Designing a minibinder against a bacterial ABC transporter domain-containing protein

Target sequence: MINIKDLCFSYSNKPPYLLKDINLNIPEGIYLSIVGENGSCKTTLIKLILGLLKPTSGSIEVQSNSIGYVPQRLDSFNSQFPITVKEVLSCHKKSLKNININISSILETVNMKDYETRLLGMLSGGQQQRVLIARALMGNPDIIILDEPSTGVDEANQIEIYSILKKLNQVDKKTIISIEHNIDIALNNSTHILKVDNGNITLFTVDEYKNFRNNNFKLNDAI

Starting binder sequence: NLEKLREEFKEVFDEKFDQLDEEIEELEKEFEKKKEKSGDPGKVNRKLSVLINLKEDEFLLLLDKEFEKMLEKFKEEEEEEQ

Co-folded model of the target and the binder:
């Protein structure tokens, strides 16, 4: 699905590189969580995959016609902001050029059926997030990329969001790539973990990462 | 009275939406030219899709800011009338 070969990147196009000698193959149909400390270049990597940044050297090949992108949620909507869920989705539907998209059906996919006329500002953070996921689904993308989808969302709504993403991956066979801060959420919902540490990138299956984490935890406790 | 404010805001929404639509059409024209010259039109299309999403997010932020300004002005006028 995504093949990265000998990738180097810096904003100056010169050394020192933020990402150096990166080689990575992201298979089709996985649920990948990208984890690592703040400032560990997670967003830079996503921008390179999205094509918003160009590699300084090396290559990125993406075998997909369509990517749905879900940015970090907008936290500042006034509760009286008078834009409905339908209006948000209708703007995007128009941009997709007359695809016969049924907004009610898209909202049903994210368990927001009958919310078309509800004001966006009156929704919970989790409900707002599900509307944004619905928007990203309207183009029927093969890859969905999400930036911290549970930020500002209570636990019950987080469970619902990740249930939706798991179903998209498991039933609809979509590739999910999610930036996550909470490793327990990543381990419970993902098939793979991409650990980003100081420009180093390591791909694990979830089972491999659990074994890696357990071994390191036991060593740290003994010391 | 908040209903009147919301009706006025719908005019702002329509104006900003027309501006968004024009910006997206211009972006699509630009990227169609890039696609004709590209060895990888799939990459051009993916970049276009992402940029449209970003413009739609900017549109929502702009509307929220405009509504906040209108709401503040409305509250000030109510206080002066009392």

All structures and binding effects described here are computed predictions, and none is an experimental measurement.

Variant 1. Phe13Glu/Phe67Met replaces two aromatic residues of the binder. Phe13, in helix 1, rests on target Ile83, and Phe67, in helix 2, lies against target Gln80, Phe81 and Pro82. The variant ranks lower and is dropped. It cannot be placed on the target with confidence, so its contacts are unknown. A charge beside Ile83 or the loss of either ring could be responsible.

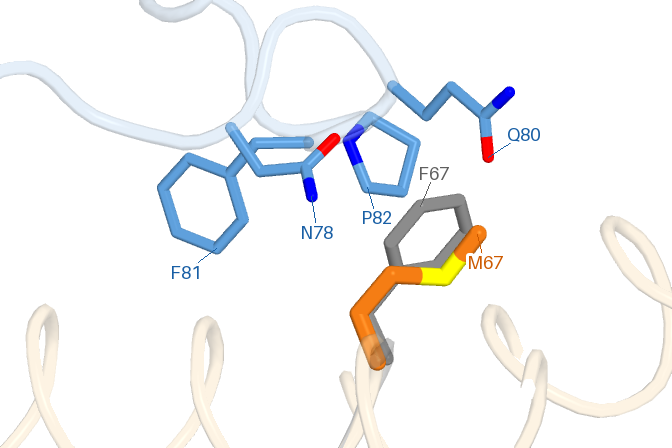
Phe67Met near target Asn78, Gln80, Phe81 and Pro82, with the old side chain in gray, the new one in orange and target residues in blue. Here and below, any dashes link polar atoms that lie close in one sampled model; some don't hold up in repeat predictions, and the text doesn't count them.

Variant 2. Glu28Lys reverses a helix 1 charge that forms a salt bridge with target Lys97. Predicted binding is unchanged, and Glu28 stays. The lysine sits near the like charge of Lys97 but hydrogen bonds to the backbone of target Ser95. Either that bond compensates, or the salt bridge contributes little.

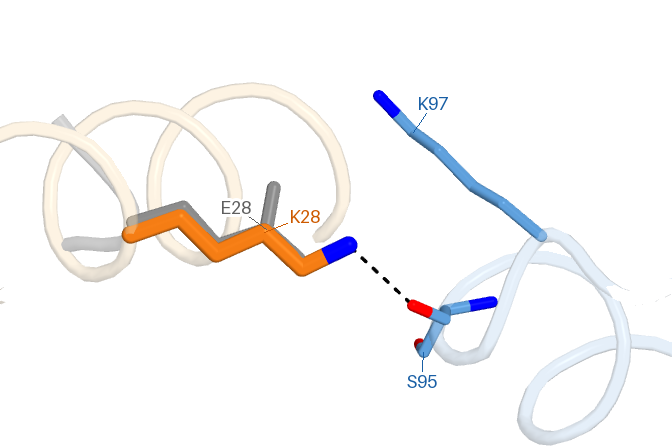
Glu28Lys with target Ser95 and Lys97.

Variant 3. Arg46Met/Lys47Glu alters neighbors in helix 2. Arg46 hydrogen bonds to the backbone of target Val62 and Ser64 and packs against both, as well as Asn65 and Ile67. Lys47 only grazes target Leu50 and Gly51. The pair ranks level with the parent sequence, the best design so far, and is not kept. Met46 retains just the Val62 and Ile67 contacts, while Glu47 remains marginal. Nonpolar packing therefore seems sufficient at position 46.

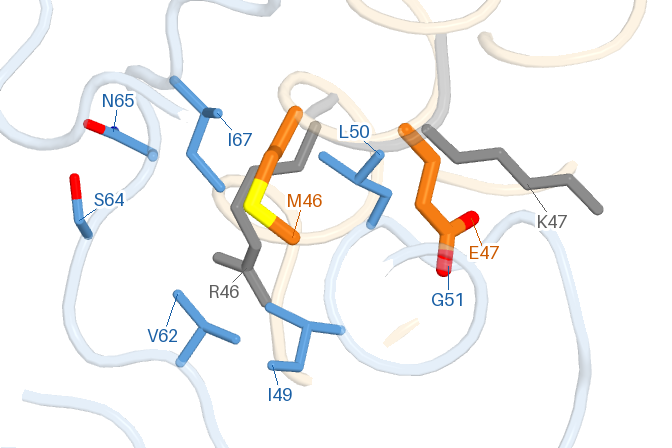
Arg46Met/Lys47Glu with target Leu50, Gly51, Val62, Ser64, Asn65 and Ile67.

Variant 4. Glu28Lys/Val50Ala combines the charge reversal opposite target Lys97 with a trimming of Val50, which touches target Leu50 and Leu52 from helix 2. The ranking holds steady, and neither substitution is adopted. Lys28 again bonds to the target's Ser95 backbone, and Ala50 still reaches both leucines. Binder Glu25 takes over the salt bridge to Lys97, while binder Ile24 and Lys47 meet target Ser95 and Gly51, respectively, which may offset any loss.

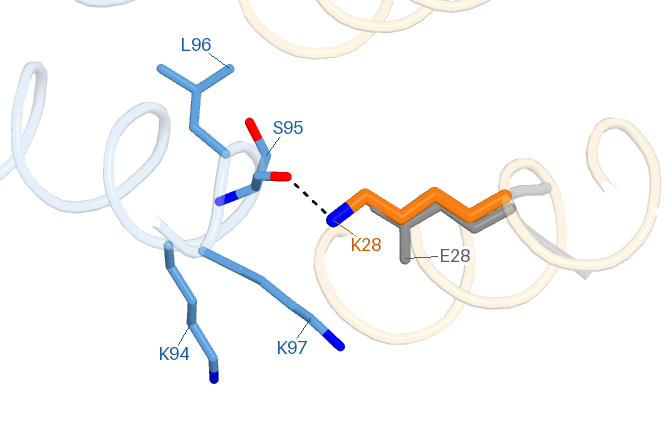
Glu28Lys with target Lys94, Ser95, Leu96 and Lys97.

Variant 5. Phe13His puts a smaller, more polar ring where the binder meets target Ile83. It ranks neither higher nor lower, so the parent sequence stands. His13 still packs on Ile83, suggesting that a polar ring can do this job. Binder Leu63 also gains contact with Ile83 as Phe9 loses it, and binder Phe17 leaves target Lys94.

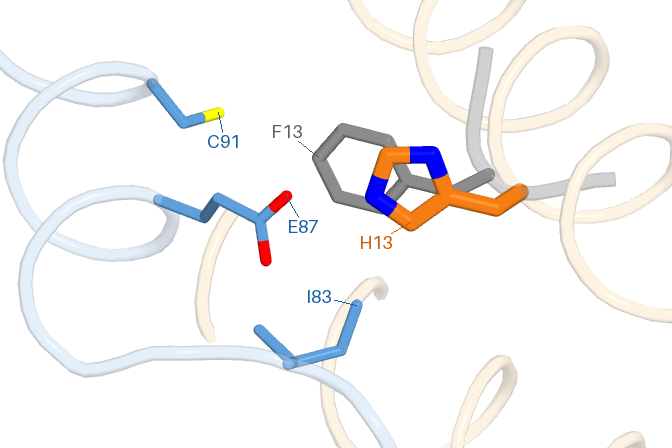
Phe13His with target Ile83, Glu87 and Cys91.

Variant 6. Ile52Asp/Asp57Pro changes two helix 2 residues: Ile52 brushes target Ser95, and Asp57 forms a salt bridge with target Arg135. Predicted binding is greatly reduced, and the variant is discarded. No reliable binding arrangement emerges. Proline lacks the backbone NH that a helix needs and may distort helix 2, although the new charge at position 52 could also contribute.

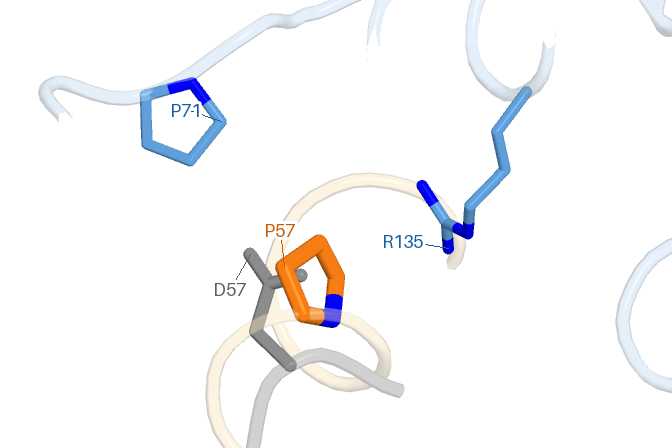
Asp57Pro near target Pro71 and Arg135.

Variant 7. Asp64Asn/Phe67Trp acts late in helix 2. Asp64 packs against target Phe77 and Phe81 and hydrogen bonds to the Asn78 backbone, while Phe67 covers target Gln80, Phe81 and Pro82. This variant ranks higher and becomes the parent sequence. Asn64 preserves the aspartate's contacts, and Trp67 extends the ring's reach to Asn78. Broader coverage of this loop may help, as may a neutral amide beside the target's phenylalanines, but the two effects cannot be separated.

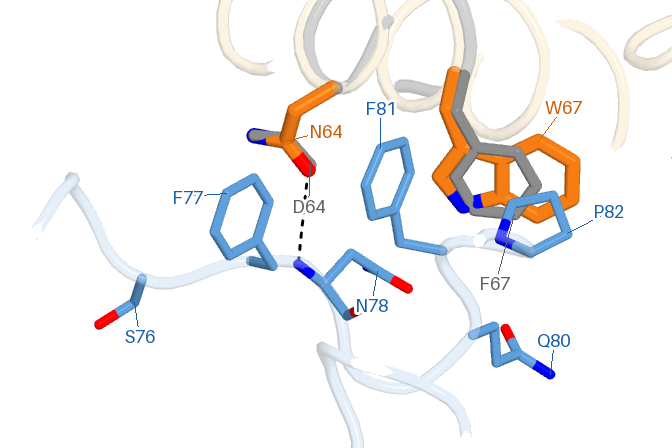
Asp64Asn/Phe67Trp with target Phe77, Asn78, Gln80, Phe81 and Pro82.

Variant 8. Phe13Tyr adds a hydroxyl to the binder ring that rests on target Ile83. Predicted binding is improved, and Tyr13 is carried forward. It keeps the Ile83 contact, and binder Glu56 now packs against target Cys91. The hydroxyl makes no evident hydrogen bond to the target, so the contacts do not clearly explain the gain.

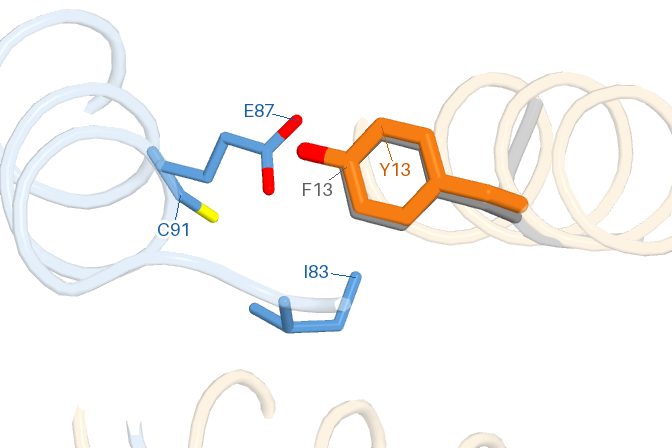
Phe13Tyr with target Ile83, Glu87 and Cys91.

Variant 9. Val50Ala, now on its own, shortens the binder side chain lying against target Leu50 and Leu52. The result is a tie with the parent sequence, which keeps its valine. Ala50 touches only Leu52 this time. Together with variant 4, this suggests that the valine's extra bulk adds little.

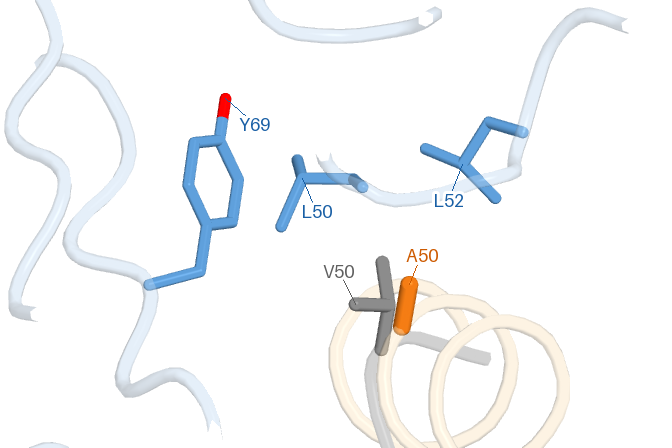
Val50Ala with target Leu50, Leu52 and Tyr69.

Variant 10. Ile52Leu/Glu68Met substitutes two helix 2 residues, Ile52, which skims target Ser95, and Glu68, which packs against target Asn78. The combination ranks worse and is set aside. Leu52 has no persistent target contact, and Met68 still meets Asn78. Such small differences do not account for the decline or show which substitution causes it.

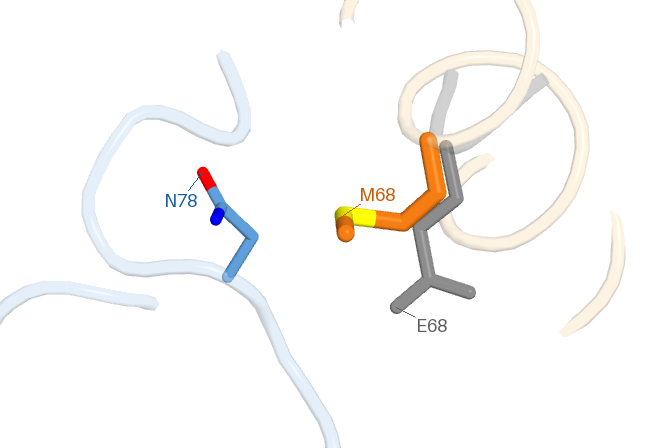
Glu68Met with target Asn78.

Variant 11. Arg6Val/Trp67Thr shrinks a side chain in each helix. Arg6 lightly touches target Pro82. Trp67 spans target Asn78, Gln80, Phe81 and Pro82, and in the current parent model also hydrogen bonds to Asn78. The variant ranks far lower, and both original residues stay. Val6 makes no lasting contact, and Thr67 reaches only Phe81. The interface also shifts, with binder Phe9 leaving target Phe81 and Ile83. Uncovering this loop is the likeliest cause, though Arg6Val may share in it.

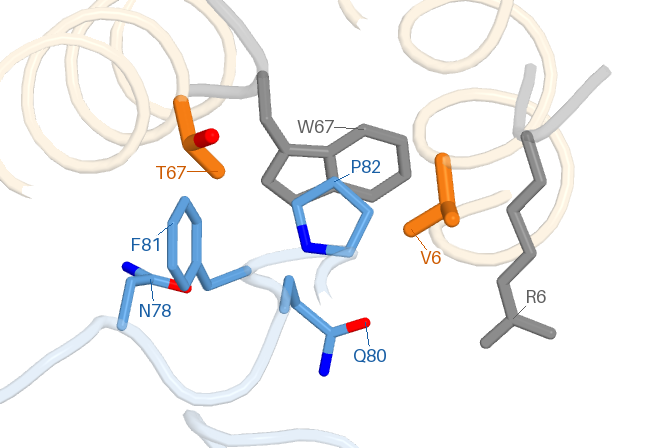
Arg6Val/Trp67Thr with target Asn78, Gln80, Phe81 and Pro82.

Variant 12. Lys10His replaces a helix 1 residue that has no regular partner on the target. Predicted binding is unaffected, and Lys10 is retained. The histidine finds no partner either, which probably explains the lack of effect.

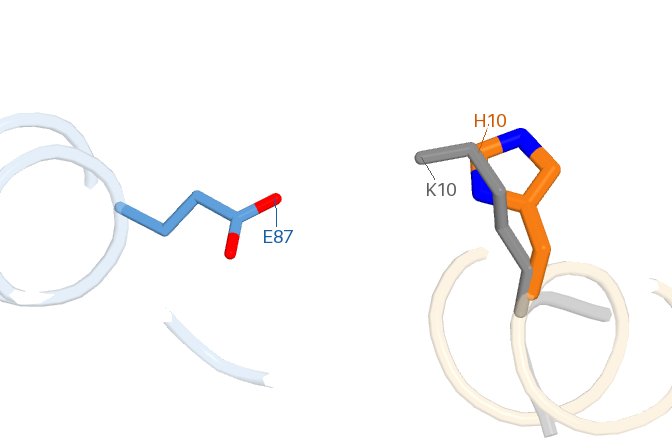
Lys10His near target Glu87.

Variant 13. Gly42Arg/Arg46Ile changes the early part of helix 2. Gly42 makes no sustained target contact, while Arg46 bonds to the backbone of target Val62 and Ser64 and packs against Val62 and Ile67. The pair ranks better, giving a new parent sequence. Ile46 gives up the hydrogen bonds but nestles against target Leu50, Val62 and Ile67. Arg42 reaches target Asn65, and binder Lys43 bonds to the backbone of target Ile60. Isoleucine may fit this hydrophobic patch better than arginine or methionine, and replacing glycine may steady the helix, but neither substitution is tested alone.

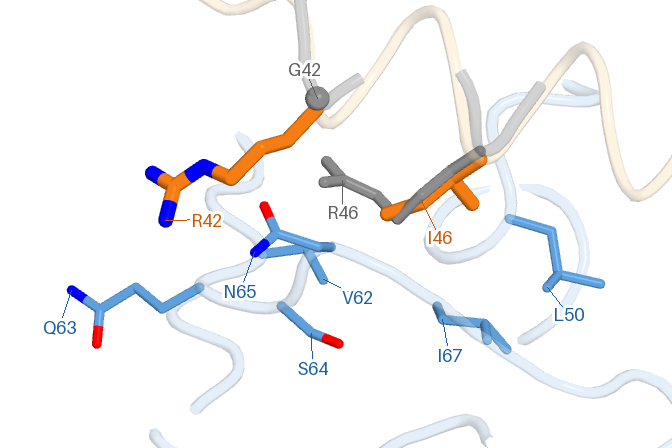
Gly42Arg/Arg46Ile with target Leu50, Val62, Ser64, Asn65 and Ile67.

Variant 14. Asn53Gln/Leu61Val lengthens one helix 2 side chain and shortens another. Asn53 lies at the fringe of target Tyr69, His92 and Arg135, and Leu61 packs against target Leu74 and Phe77. The ranking hardly moves, so neither is taken up. Gln53 bonds to the Tyr69 backbone and leans on Arg135, whereas Val61 falls out of regular contact. A gain and a loss may be canceling.

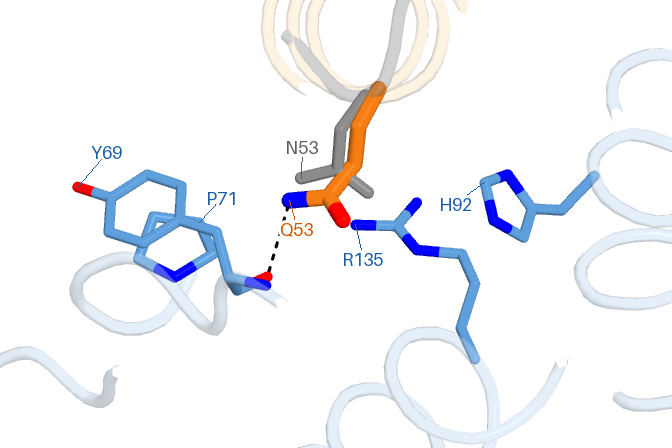
Asn53Gln with target Tyr69, Pro71, His92 and Arg135.

Variant 15. Ile46Trp/Lys47Tyr introduces two aromatic rings into helix 2, where Ile46 contacts target Leu50, Val62 and Ile67 and Lys47 rests on target Gly51. Predicted binding is reduced, and the parent sequence is kept. Tyr47 stays on Gly51. Trp46 leaves Leu50 but spreads to target Ser64, Ser66, Ile143 and Ile145, with hydrogen bonds to the Ile49 and Asn65 backbones. Farther along the helix, binder Leu51, Asp57 and Leu61 lose their respective contacts with target Leu52, Leu74 and Phe77. The added bulk may lever the helix out of position, so local gains come at a cost elsewhere.

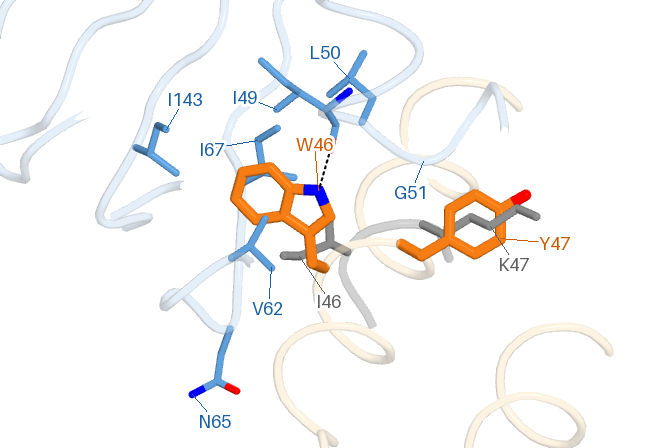
Ile46Trp/Lys47Tyr with target Ile49, Leu50, Gly51, Val62, Asn65, Ile67 and Ile143.

Variant 16. Phe9Leu/Leu60Ile exchanges hydrophobic residues in both helices. Phe9 sits against target Phe81, Pro82 and Ile83, and Leu60 against target Phe77 and Val88. It ranks below the parent sequence and goes no further. Both replacements keep those partners, and binder Lys10 and Leu63 gain contacts with target Pro82 and Ile83. However, binder Leu61 loses target Phe77, and binder Asn64 and Trp67 lose their hydrogen bonds to target Asn78. Altered side-chain shape at either position may disturb how the binder sits on this loop.

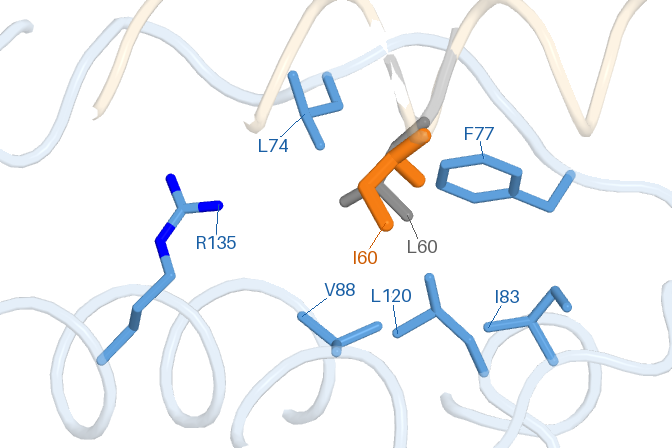
Leu60Ile with target Leu74, Phe77, Ile83, Val88 and Arg135.

Variant 17. Lys10Arg/Asp57Asn changes Lys10, which has no stable target contact, and Asp57, which packs against target Leu74 and forms a salt bridge with target Arg135. Predicted binding is essentially unchanged, and the parent sequence remains. Arg10 bonds to the backbone of target Pro82 and forms a salt bridge with target Glu87. Asn57 keeps Leu74 and holds Arg135 through a hydrogen bond. The changes may balance, or both may be minor. Either way, losing the charge at position 57 seems unlikely to explain variant 6 by itself.

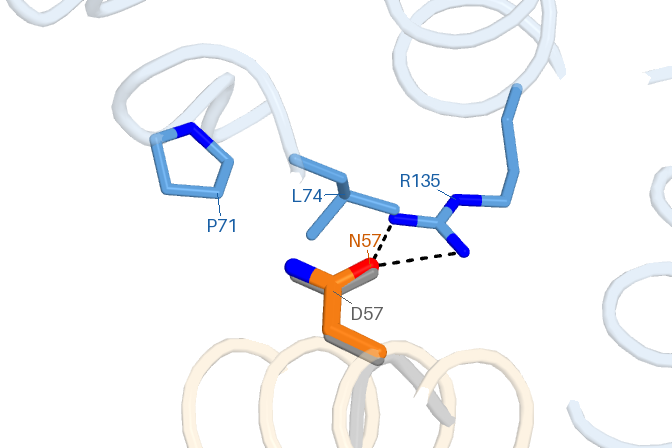
Asp57Asn with target Pro71, Leu74 and Arg135.

The best design overall is variant 13, which carries Phe13Tyr/Gly42Arg/Arg46Ile/Asp64Asn/Phe67Trp. It ranks far higher than the starting binder, and its interface is predicted with confidence.

Final binder sequence: NLEKLREEFKEVYDEKFDQLDEEIEELEKEFEKKKEKSGDPRKVNIKLSVLINLKEDEFLLLLNKEWEKMLEKFKEEEEEEQ

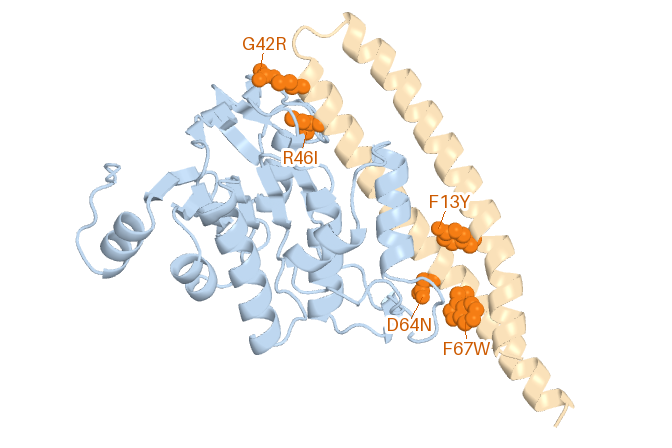
The whole final complex, with the target in pale blue, the binder in pale orange and side chains that differ from the start as orange spheres.

The predictions favor a binder that covers the target loop from Phe77 to Ile83 with aromatic and hydrophobic side chains. The preferred set is tryptophan at binder position 67, neutral asparagine at 64, tyrosine at 13, and the original Phe9 and Leu60. At the target's Leu50, Val62 and Ile67 patch, they favor a medium-sized hydrophobic residue, isoleucine, at binder position 46, accompanied by arginine at 42. Apart from Tyr13, these preferences come from paired substitutions, so individual contributions remain uncertain.

Other binder positions appear more forgiving. Position 50 accepts alanine, position 28 tolerates charge reversal, position 10 takes several polar side chains, and position 57 can meet target Arg135 with either aspartate or asparagine. The models argue against the combinations that remove the ring at 67, put a charge at 13, place proline within helix 2, or crowd positions 46 and 47 with large rings. Extra contacts alone do not guarantee better predicted binding, particularly when others are lost along the helix.